The target is a putative acetyl-CoA synthetase (ADP-forming), alpha and beta chains, from Burkholderiaceae, possibly just one domain of it.

Target sequence: MQPSNPPSLAGQSPLTGGGWHAGCPECAETWKLSGGERVVVRAVRAADADRERAFVQALSHESRYYRFLTGGRVSDEVIDLFIESNAGLALVVTAQVEGLPMIVANGNYVVTRGEDGDVGEFAVAVADDWQGKGIGRRLIQRLRDAALVAGLHLLRGDVLSENRRMLALMREFGFSTRRNPEDSLLYEVKLVLGELAGNGALQGAARVPAP

Starting binder: MRRRRRHRRRFRQALRLARALVRAIRRVDPPLSFELQEILEKIEEYADNGDEENAEELVKEFVEIYREFKRQRR

The predicted pose of the binder on its target:
Amino acid sequence: MQPSNPPSLAGQSPLTGGGWHAGCPECAETWKLSGGERVVVRAVRAADADRERAFVQALSHESRYYRFLTGGRVSDEVIDLFIESNAGLALVVTAQVEGLPMIVANGNYVVTRGEDGDVGEFAVAVADDWQGKGIGRRLIQRLRDAALVAGLHLLRGDVLSENRRMLALMREFGFSTRRNPEDSLLYEVKLVLGELAGNGALQGAARVPAP
Amino acid sequence: MRRRRRHRRRFRQALRLARALVRAIRRVDPPLSFELQEILEKIEEYADNGDEENAEELVKEFVEIYREFKRQRR
């Protein structure tokens, strides 16, 4: 099955030599997963709307709950807003599934203003059949690196207390975690990026092995 | 108190995204950003009071206005 781009020579930037770097958030990158699968990570495009909607609709109830933080139904308008908005960076992970290009994961951050500078509110989701292959870890790495280059002060998120895998990843990346005093079902996770740029903590997080 | 927390959580992600969009729009269309901010504040008020039907209607209105903004810029 052919990827959406030609082989690596044609799929690389003609001016750089190819591949992802933190200064090119829209650049496509191919990941080889632990099971041998190949996926393409890239910025979301308008043409992805149906693929993103299908991805969200195919998530299990648990994975959707972890992504949207609600025990109730998420309205179609809210889902569409997440798909259509671009208030920061939005990445999709695509794979060939039965010969069709499908989104199997996504990750984003949206930019808000905090006390000490711009803050990225991030979230990631991985399709249930694709979990446990390191996709979530690599998405978080890419979002963090892009947020550093964009000059964000802080990367934060809300994580349900029962989402043990995400909480473990947050600790491995050096996010502080704090139970939300107003909602005991949530942890607030934070990574201060100004200190990472100056202290080399980014390098330590980058060496954490994939699960 | 527990009831207010449950209603806030239902809209939490939508409101966080909406706040980021209002900030982004302020750089290029301040009057629209102001209009959207007022809608956002009403969504918060209805959500805190447990009026989920009116909160959802305002989310729909926010989305419709945002879609029009996006269409005009494309």
């Amino acid at each position: 099955m052919q990827p959406s781009n030609p082989p690596s020579l044609a799929g690389q930037s003609p001016l750089t030599g190819g591949g992802w770097h933190a200064g090119c958030p829209e650049c496509a990158e191919t990941w080889k997963l632990s099971g041998g699968e190949r996926v393409v990570v890239r910025a979301v495009r308008a043409a992805d709307a149906d693929r993103e909607r299908a991805f969200v609709q195919a998530l299990s109830h648990e994975s959707r709950y972890y992504r949207f933080l609600t025990g109730g139904r998420v309205s179609d308008e809210v889902i569409d807003l997440f798909i259509e908005s671009n208030a920061g960076l939005a990445l999709v992970v695509t794979a060939q599934v039965e010969g069709l290009p499908m989104i199997v994961a996504n990750g984003n951050y949206v930019v808000t203003r905090g006390e000490d500078g711009d803050v990225g509110e991030f979230a990631v989701a991985v399709a249930d059949d694709w979990q446990g292959k390191g996709i979530g870890r690599r998405l978080i790495q890419r979002l963090r690196d892009a947020a550093l280059v964009a000059g964000l002060h802080l990367l934060r998120g809300d994580v349900l207390s029962e989402n043990r895998r995400m909480l473990a990843l947050m600790r491995e990346f050096g996010f502080s975690t704090r139970r939300n005093p107003e909602d005991s079902l949530l942890y607030e996770v934070k990574l201060v990026l100004g200190e990472l740029a100056g202290n080399g903590a980014l390098q330590g997080a980058a060496r954490v092995p994939a699960p | 108190m527990r009831r207010r927390r449950r209603h806030r959580r239902r809209f939490r992600q939508a409101l966080r995204l909406a706040r980021a969009l209002v900030r982004a729009i302020r750089r290029v269309d301040p009057p629209l950003s102001f209009e959207l901010q007022e809608i956002l504040e009403k969504i918060e008020e209805y959500a805190d009071n447990g009026d989920e039907e009116n909160a959802e209607e305002l989310v729909k209105e926010f989305v419709e206005i945002y879609r029009e903004f996006k269409r005009q810029r494309r």

All structures and binding effects here are computed, and none has been tested experimentally.

## Step 1: Ala14Ile

Ala14Ile is predicted to make the binder more potent. In the binder's first helix, alanine only grazes the target's Val78 and Phe82, whereas isoleucine rests against Val78. The extra hydrophobic reach probably helps, though binder residues Gln13 and Leu17 lose some contacts. This design becomes the incumbent.

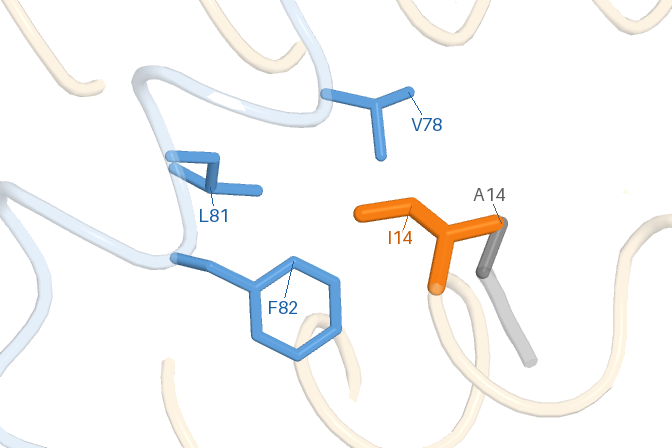
Ala14Ile beside target Val78, Leu81 and Phe82, with the old side chain gray, the new one orange and the target's residues blue. Only one of the repeated predictions is pictured each time, with dashes for its possible hydrogen bonds; the text goes by what most predictions agree on, which may be fewer bonds.

## Step 2: Leu17Met and Leu21Phe

This variant is expected to associate less readily than the incumbent. Both original leucines, in the first helix, lie against the target's Leu81. Met17 loses that contact, while Phe21 keeps it but trades target Ser85 for Ala87. Shape may matter as much as hydrophobicity here, though either mutation could be responsible. Both are dropped.

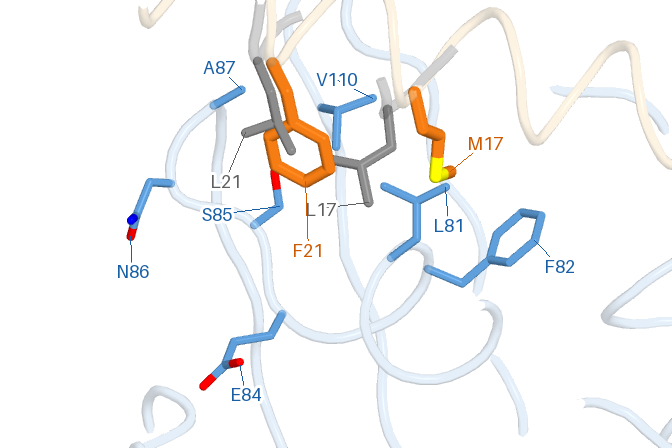
Leu17Met and Leu21Phe near target Leu81, Phe82, Ser85, Ala87 and Val110.

## Step 3: Arg9Val

With Arg9Val, the binder likely ranks below the incumbent. Arginine lies along the target's Leu69, Leu185 and Leu186 and forms a salt bridge with Asp183. Valine retains only Leu186, suggesting that the site rewards a long side chain with a positive tip. Arg9 stays.

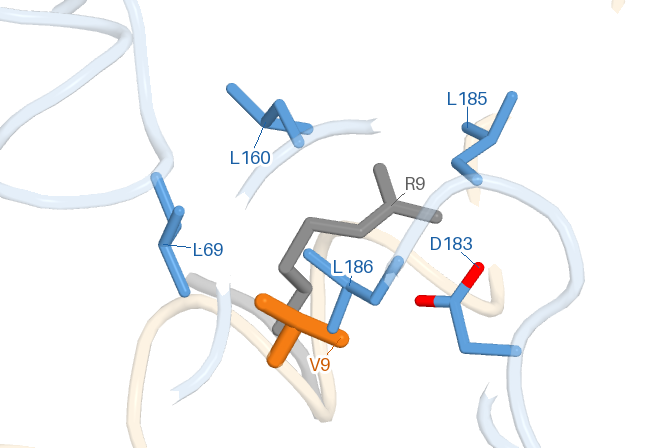
Arg9Val with target Leu69, Asp183, Leu185 and Leu186.

## Step 4: Gln13Asp, Ala24Gln and Lys70Arg

These mutations raise the binder's predicted potency. Where Gln13 made only glancing contacts, Asp13 forms a salt bridge with the target's Arg67 and touches Phe82. Gln24 hydrogen-bonds to the backbone of target Asn86, which alanine's side chain cannot do. In the binder's third helix, Arg70 turns a faint contact with target Glu84 into a backbone hydrogen bond. Any of these could contribute, and all three are kept.

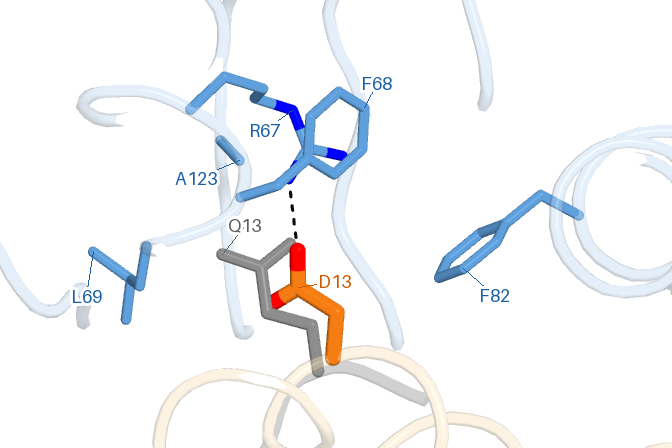
Gln13Asp near target Arg67, Phe68, Leu69 and Phe82.

## Step 5: Asp13Tyr and Glu56Val

In the model, this variant associates far less readily than the incumbent. Tyr13 reaches the target's Phe68 and Val78 and hydrogen-bonds to Asn108, but gives up the salt bridge to Arg67. Val56, in the third helix, loses glutamate's hydrogen bond to target Ser75. The new contacts apparently cannot make up for the lost ones, and the pair is discarded.

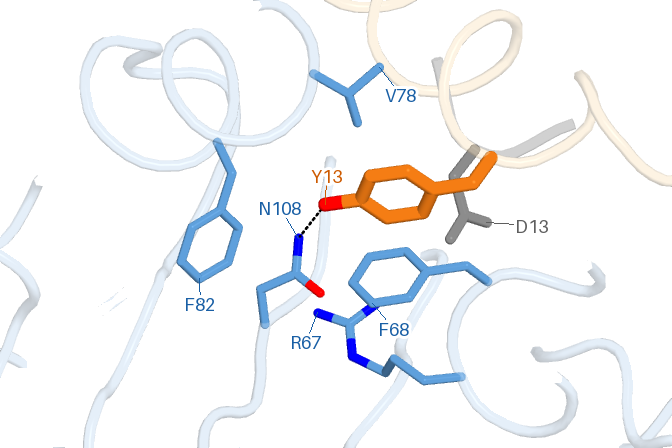
Asp13Tyr among target Arg67, Phe68, Val78 and Asn108.

## Step 6: Arg5Ala and Val63Ile

With these mutations, the binder likely ranks above the incumbent. Ala5 still touches the target's Asp183 but loses arginine's hydrogen bond to the Glu182 backbone. Ile63, in the third helix, keeps valine's contacts with target Glu77 and Leu81 and adds Val78. Fuller coverage of that hydrophobic patch is a plausible explanation, although Val63Ile is not tested alone. Both carry forward.

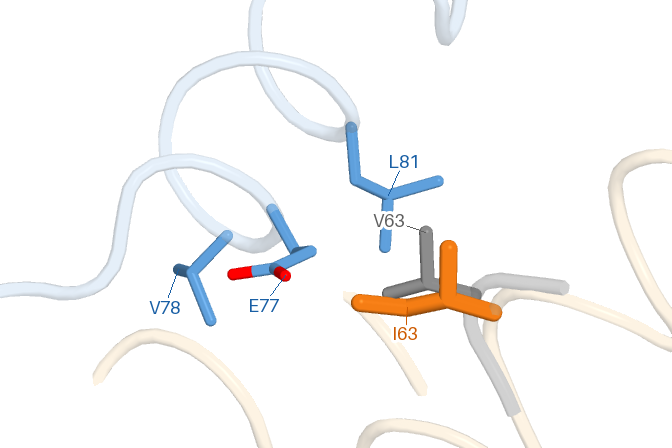
Val63Ile facing target Glu77, Val78 and Leu81.

## Step 7: Arg16Tyr, Leu17Phe and Arg74Gln

These mutations leave the binder far less potent by prediction. In the incumbent, Arg16 forms salt bridges with the target's Glu121 and Asp158, Leu17 sits against Leu81 and Phe82, and the binder's last residue, Arg74, has no lasting contact. Adjacent aromatic rings might disrupt the fit, but the variant cannot be placed reliably on the target, so contacts cannot explain the result. The incumbent stands.

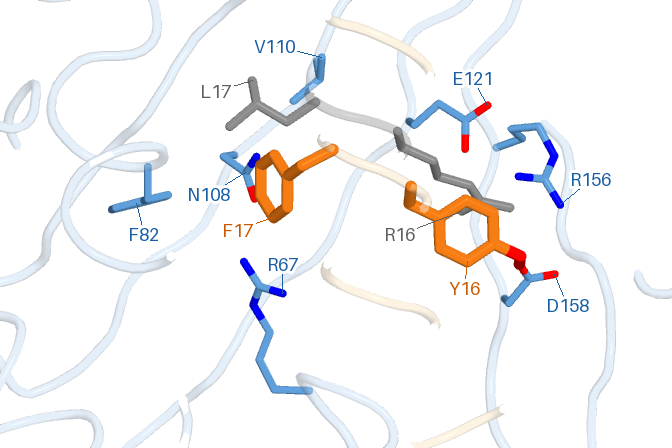
Arg16Tyr and Leu17Phe, shown with target Phe82, Val110, Glu121 and Asp158.

## Step 8: Arg12Met and Arg74Gln

This variant is expected to associate about as readily as the incumbent. Met12 loses arginine's salt bridge to the target's Asp158 and its contact with Leu69, but still touches Asp158 and gains Leu186. Nonpolar contact may compensate for the missing charge. Position 74 stays clear of the target, and neither mutation is kept.

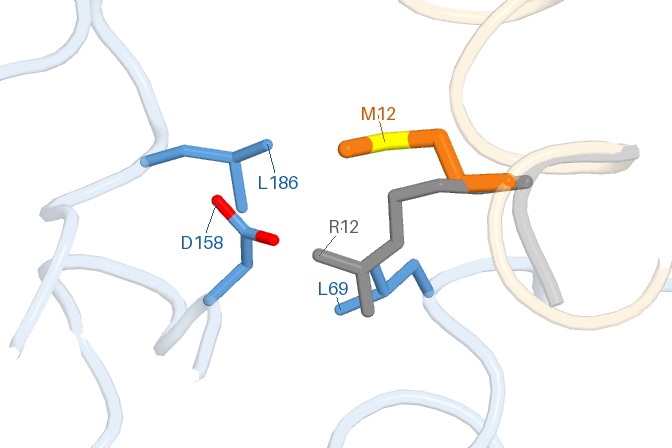
Arg12Met beside target Leu69, Asp158 and Leu186.

## Step 9: Arg10Ala

With Arg10Ala, the binder likely ranks alongside the incumbent. Arginine only brushes the target's Thr70, and alanine is similarly marginal near Leu69 and Thr70, so there seems little to lose. Arg10 remains.

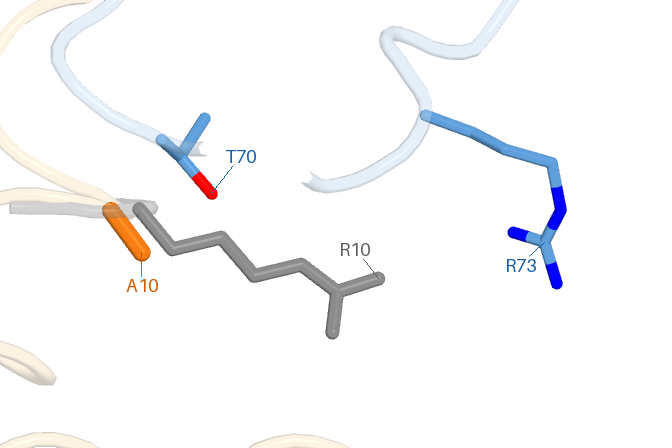
Arg10Ala near target Thr70 and Arg73.

## Step 10: Arg9Val, Arg10Leu and Ala20Val

This combination sharply lowers predicted potency. Val9 again forfeits the salt bridge to the target's Asp183. Leu10 settles against target Thr70 and Val20 against Ala87 and Thr112, firming up faint contacts, but binder Ile14 and Tyr66 lose target Val78 and Ser85, respectively. Arg9Val was unfavorable alone and probably contributes, while the others' share is unclear. All three are dropped.

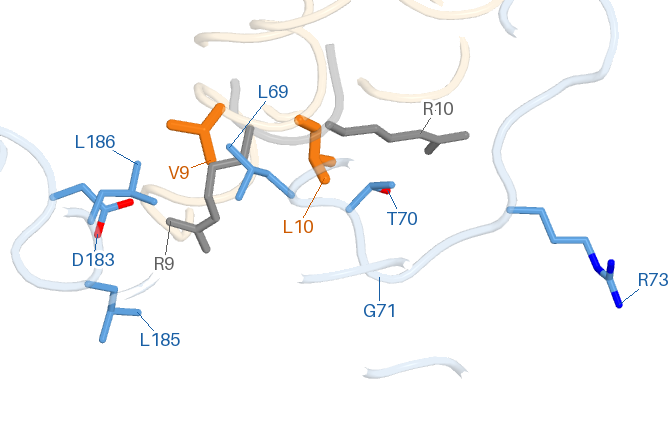
Arg9Val and Arg10Leu near target Leu69, Thr70, Asp183 and Leu186.

## Step 11: Leu21Tyr

The Leu21Tyr variant is predicted to associate far less readily than the incumbent. Tyrosine keeps leucine's contacts with the target's Leu81 and Ser85, adds Ala87 and hydrogen-bonds to the Leu81 backbone. These gains do not explain the outcome. Binder Tyr66 does lose Ser85, hinting that the ring crowds its surroundings, as Phe21 may have done in step 2. Leu21 stays.

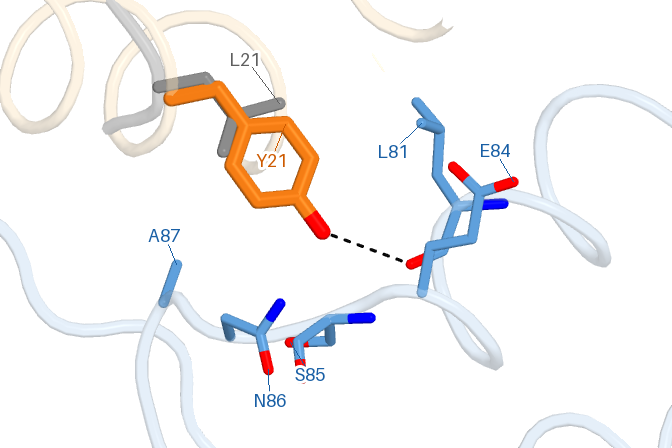
Leu21Tyr with target Leu81, Ser85 and Ala87.

## Step 12: Val59Phe and Arg74Trp

With this pair, the binder likely ranks below the incumbent. In the third helix, Val59 only skims the target's Val78, while Phe59 presses against Val78 and Leu81. Trp74 grazes target Pro6 and Pro7, where arginine had no stable partner. The contacts offer no clear reason for the decline, and neither mutation is retained.

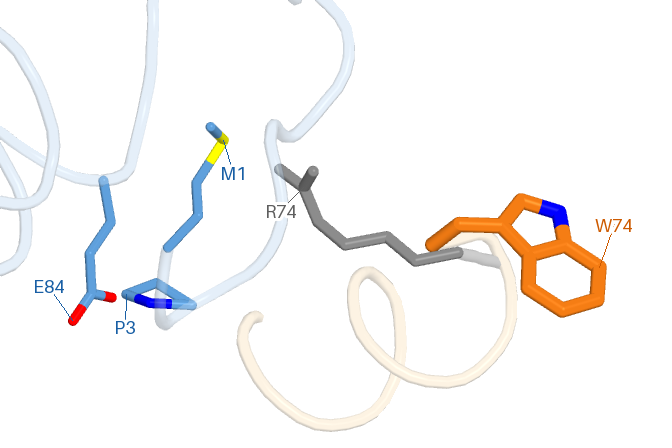
Arg74Trp with target Met1, Pro3 and Glu84.

## Step 13: Ala5Asn and Arg23Tyr

These mutations are predicted to make the binder more potent. Asn5 restores the hydrogen bond to the backbone of target Glu182. Arg23 sat near the target's like-charged Arg113, whereas Tyr23 spreads across Val111, Thr112, Arg113 and Asp118 and hydrogen-bonds to Asp118. Less repulsion and the new contacts may both help, even though binder Arg16 loses its salt bridges. The pair enters the incumbent.

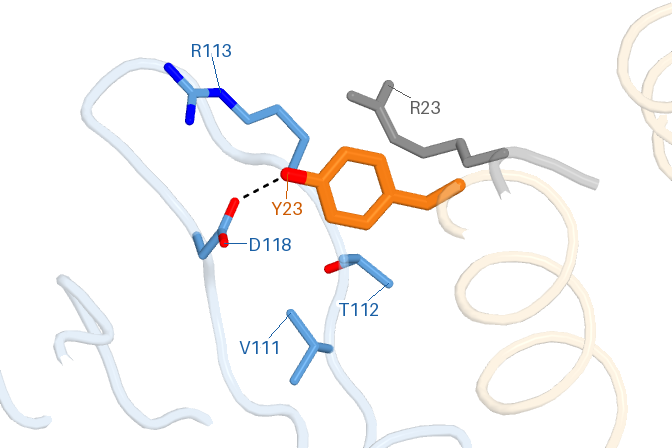
Arg23Tyr beside target Val111, Thr112, Arg113 and Asp118.

## Step 14: Met1Phe and Arg74Lys

This variant is computed to associate about as readily as the incumbent. Neither end of the binder holds a steady contact with the target before or after, which probably explains the indifference. The incumbent is unchanged.

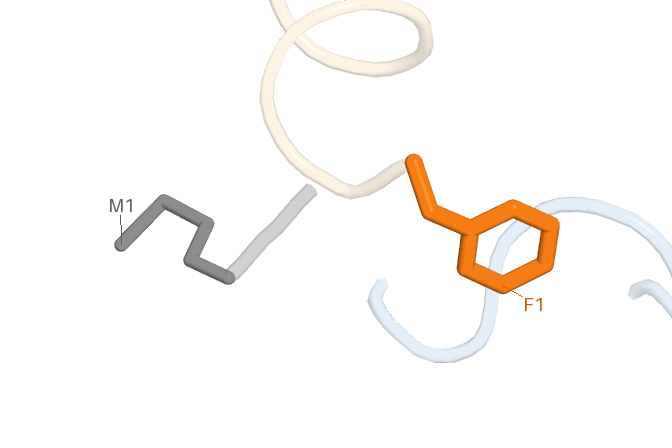
Met1Phe, with the old binder laid onto the new pose and no target residue close enough to draw.

## Step 15: Arg16Tyr, Leu21Gln and Arg70Asn

With these mutations, the binder likely ranks far below the incumbent. Tyr16 hydrogen-bonds to the target's Arg156 but loses arginine's contact with Val110 and its hydrogen bonds to Asn108 and the Glu121 backbone. Gln21 hydrogen-bonds to target Ser85 but puts a polar group beside Leu81. Asn70 preserves the bond to the target's Glu84 backbone, making positions 16 and 21 the likelier causes. None is kept.

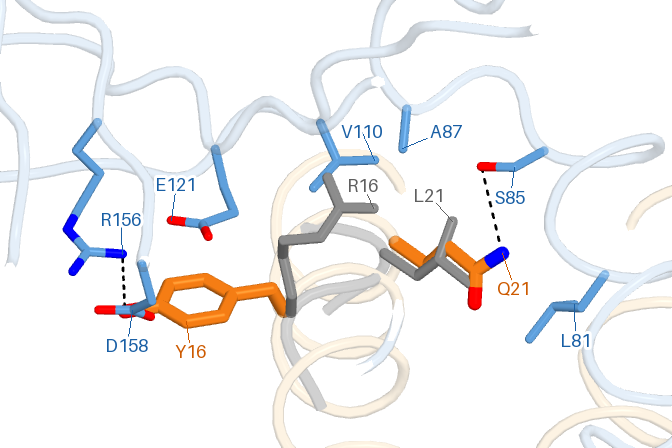
Arg16Tyr and Leu21Gln with target Leu81, Ser85, Val110, Glu121 and Arg156.

## What the target wants

The best design comes from step 13 and is predicted to bind far better than the start, with a confidently modeled interface. It carries Arg5Asn, Gln13Asp, Ala14Ile, Arg23Tyr, Ala24Gln, Val63Ile and Lys70Arg.

Final binder: MRRRNRHRRRFRDILRLARALVYQIRRVDPPLSFELQEILEKIEEYADNGDEENAEELVKEFIEIYREFRRQRR

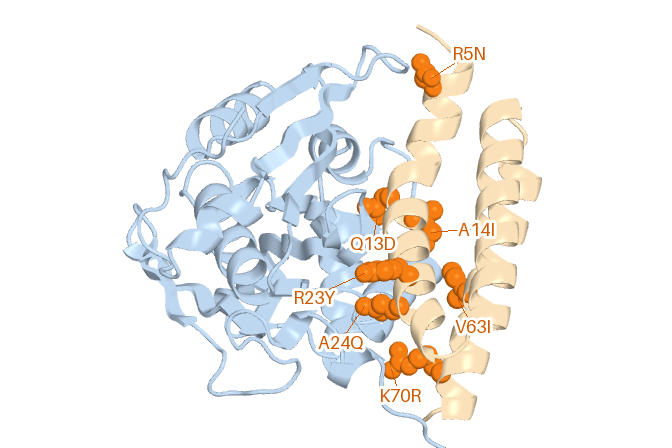
The final complex, with the target pale blue, the binder pale orange and the side chains that differ from the start as orange spheres.

The predictions favor branched aliphatic side chains at binder positions 14, 17, 21 and 63, covering the target's Val78, Leu81 and Phe82. Around that core, they favor arginine at 9 for target Asp183, aspartate at 13 for target Arg67, and arginine at 16 near target Asn108 and Glu121. At the edges, the favored design offers Asn5 to the target's Glu182 backbone, Tyr23 to Asp118 and Arg70 to the Glu84 backbone. Apart from Ile14 and Arg9, and Leu21 against tyrosine, these preferences rest on combined mutations.

Binder positions 1, 10, 12 and 74 appear to tolerate some change. The clearest things to avoid are shortening Arg9 to valine and enlarging Leu21 to tyrosine. Designs with aromatic rings at 13, 16, 17 or 59 also fare worse in the models, always alongside other mutations, so added bulk and contacts are no guarantee of better predicted binding.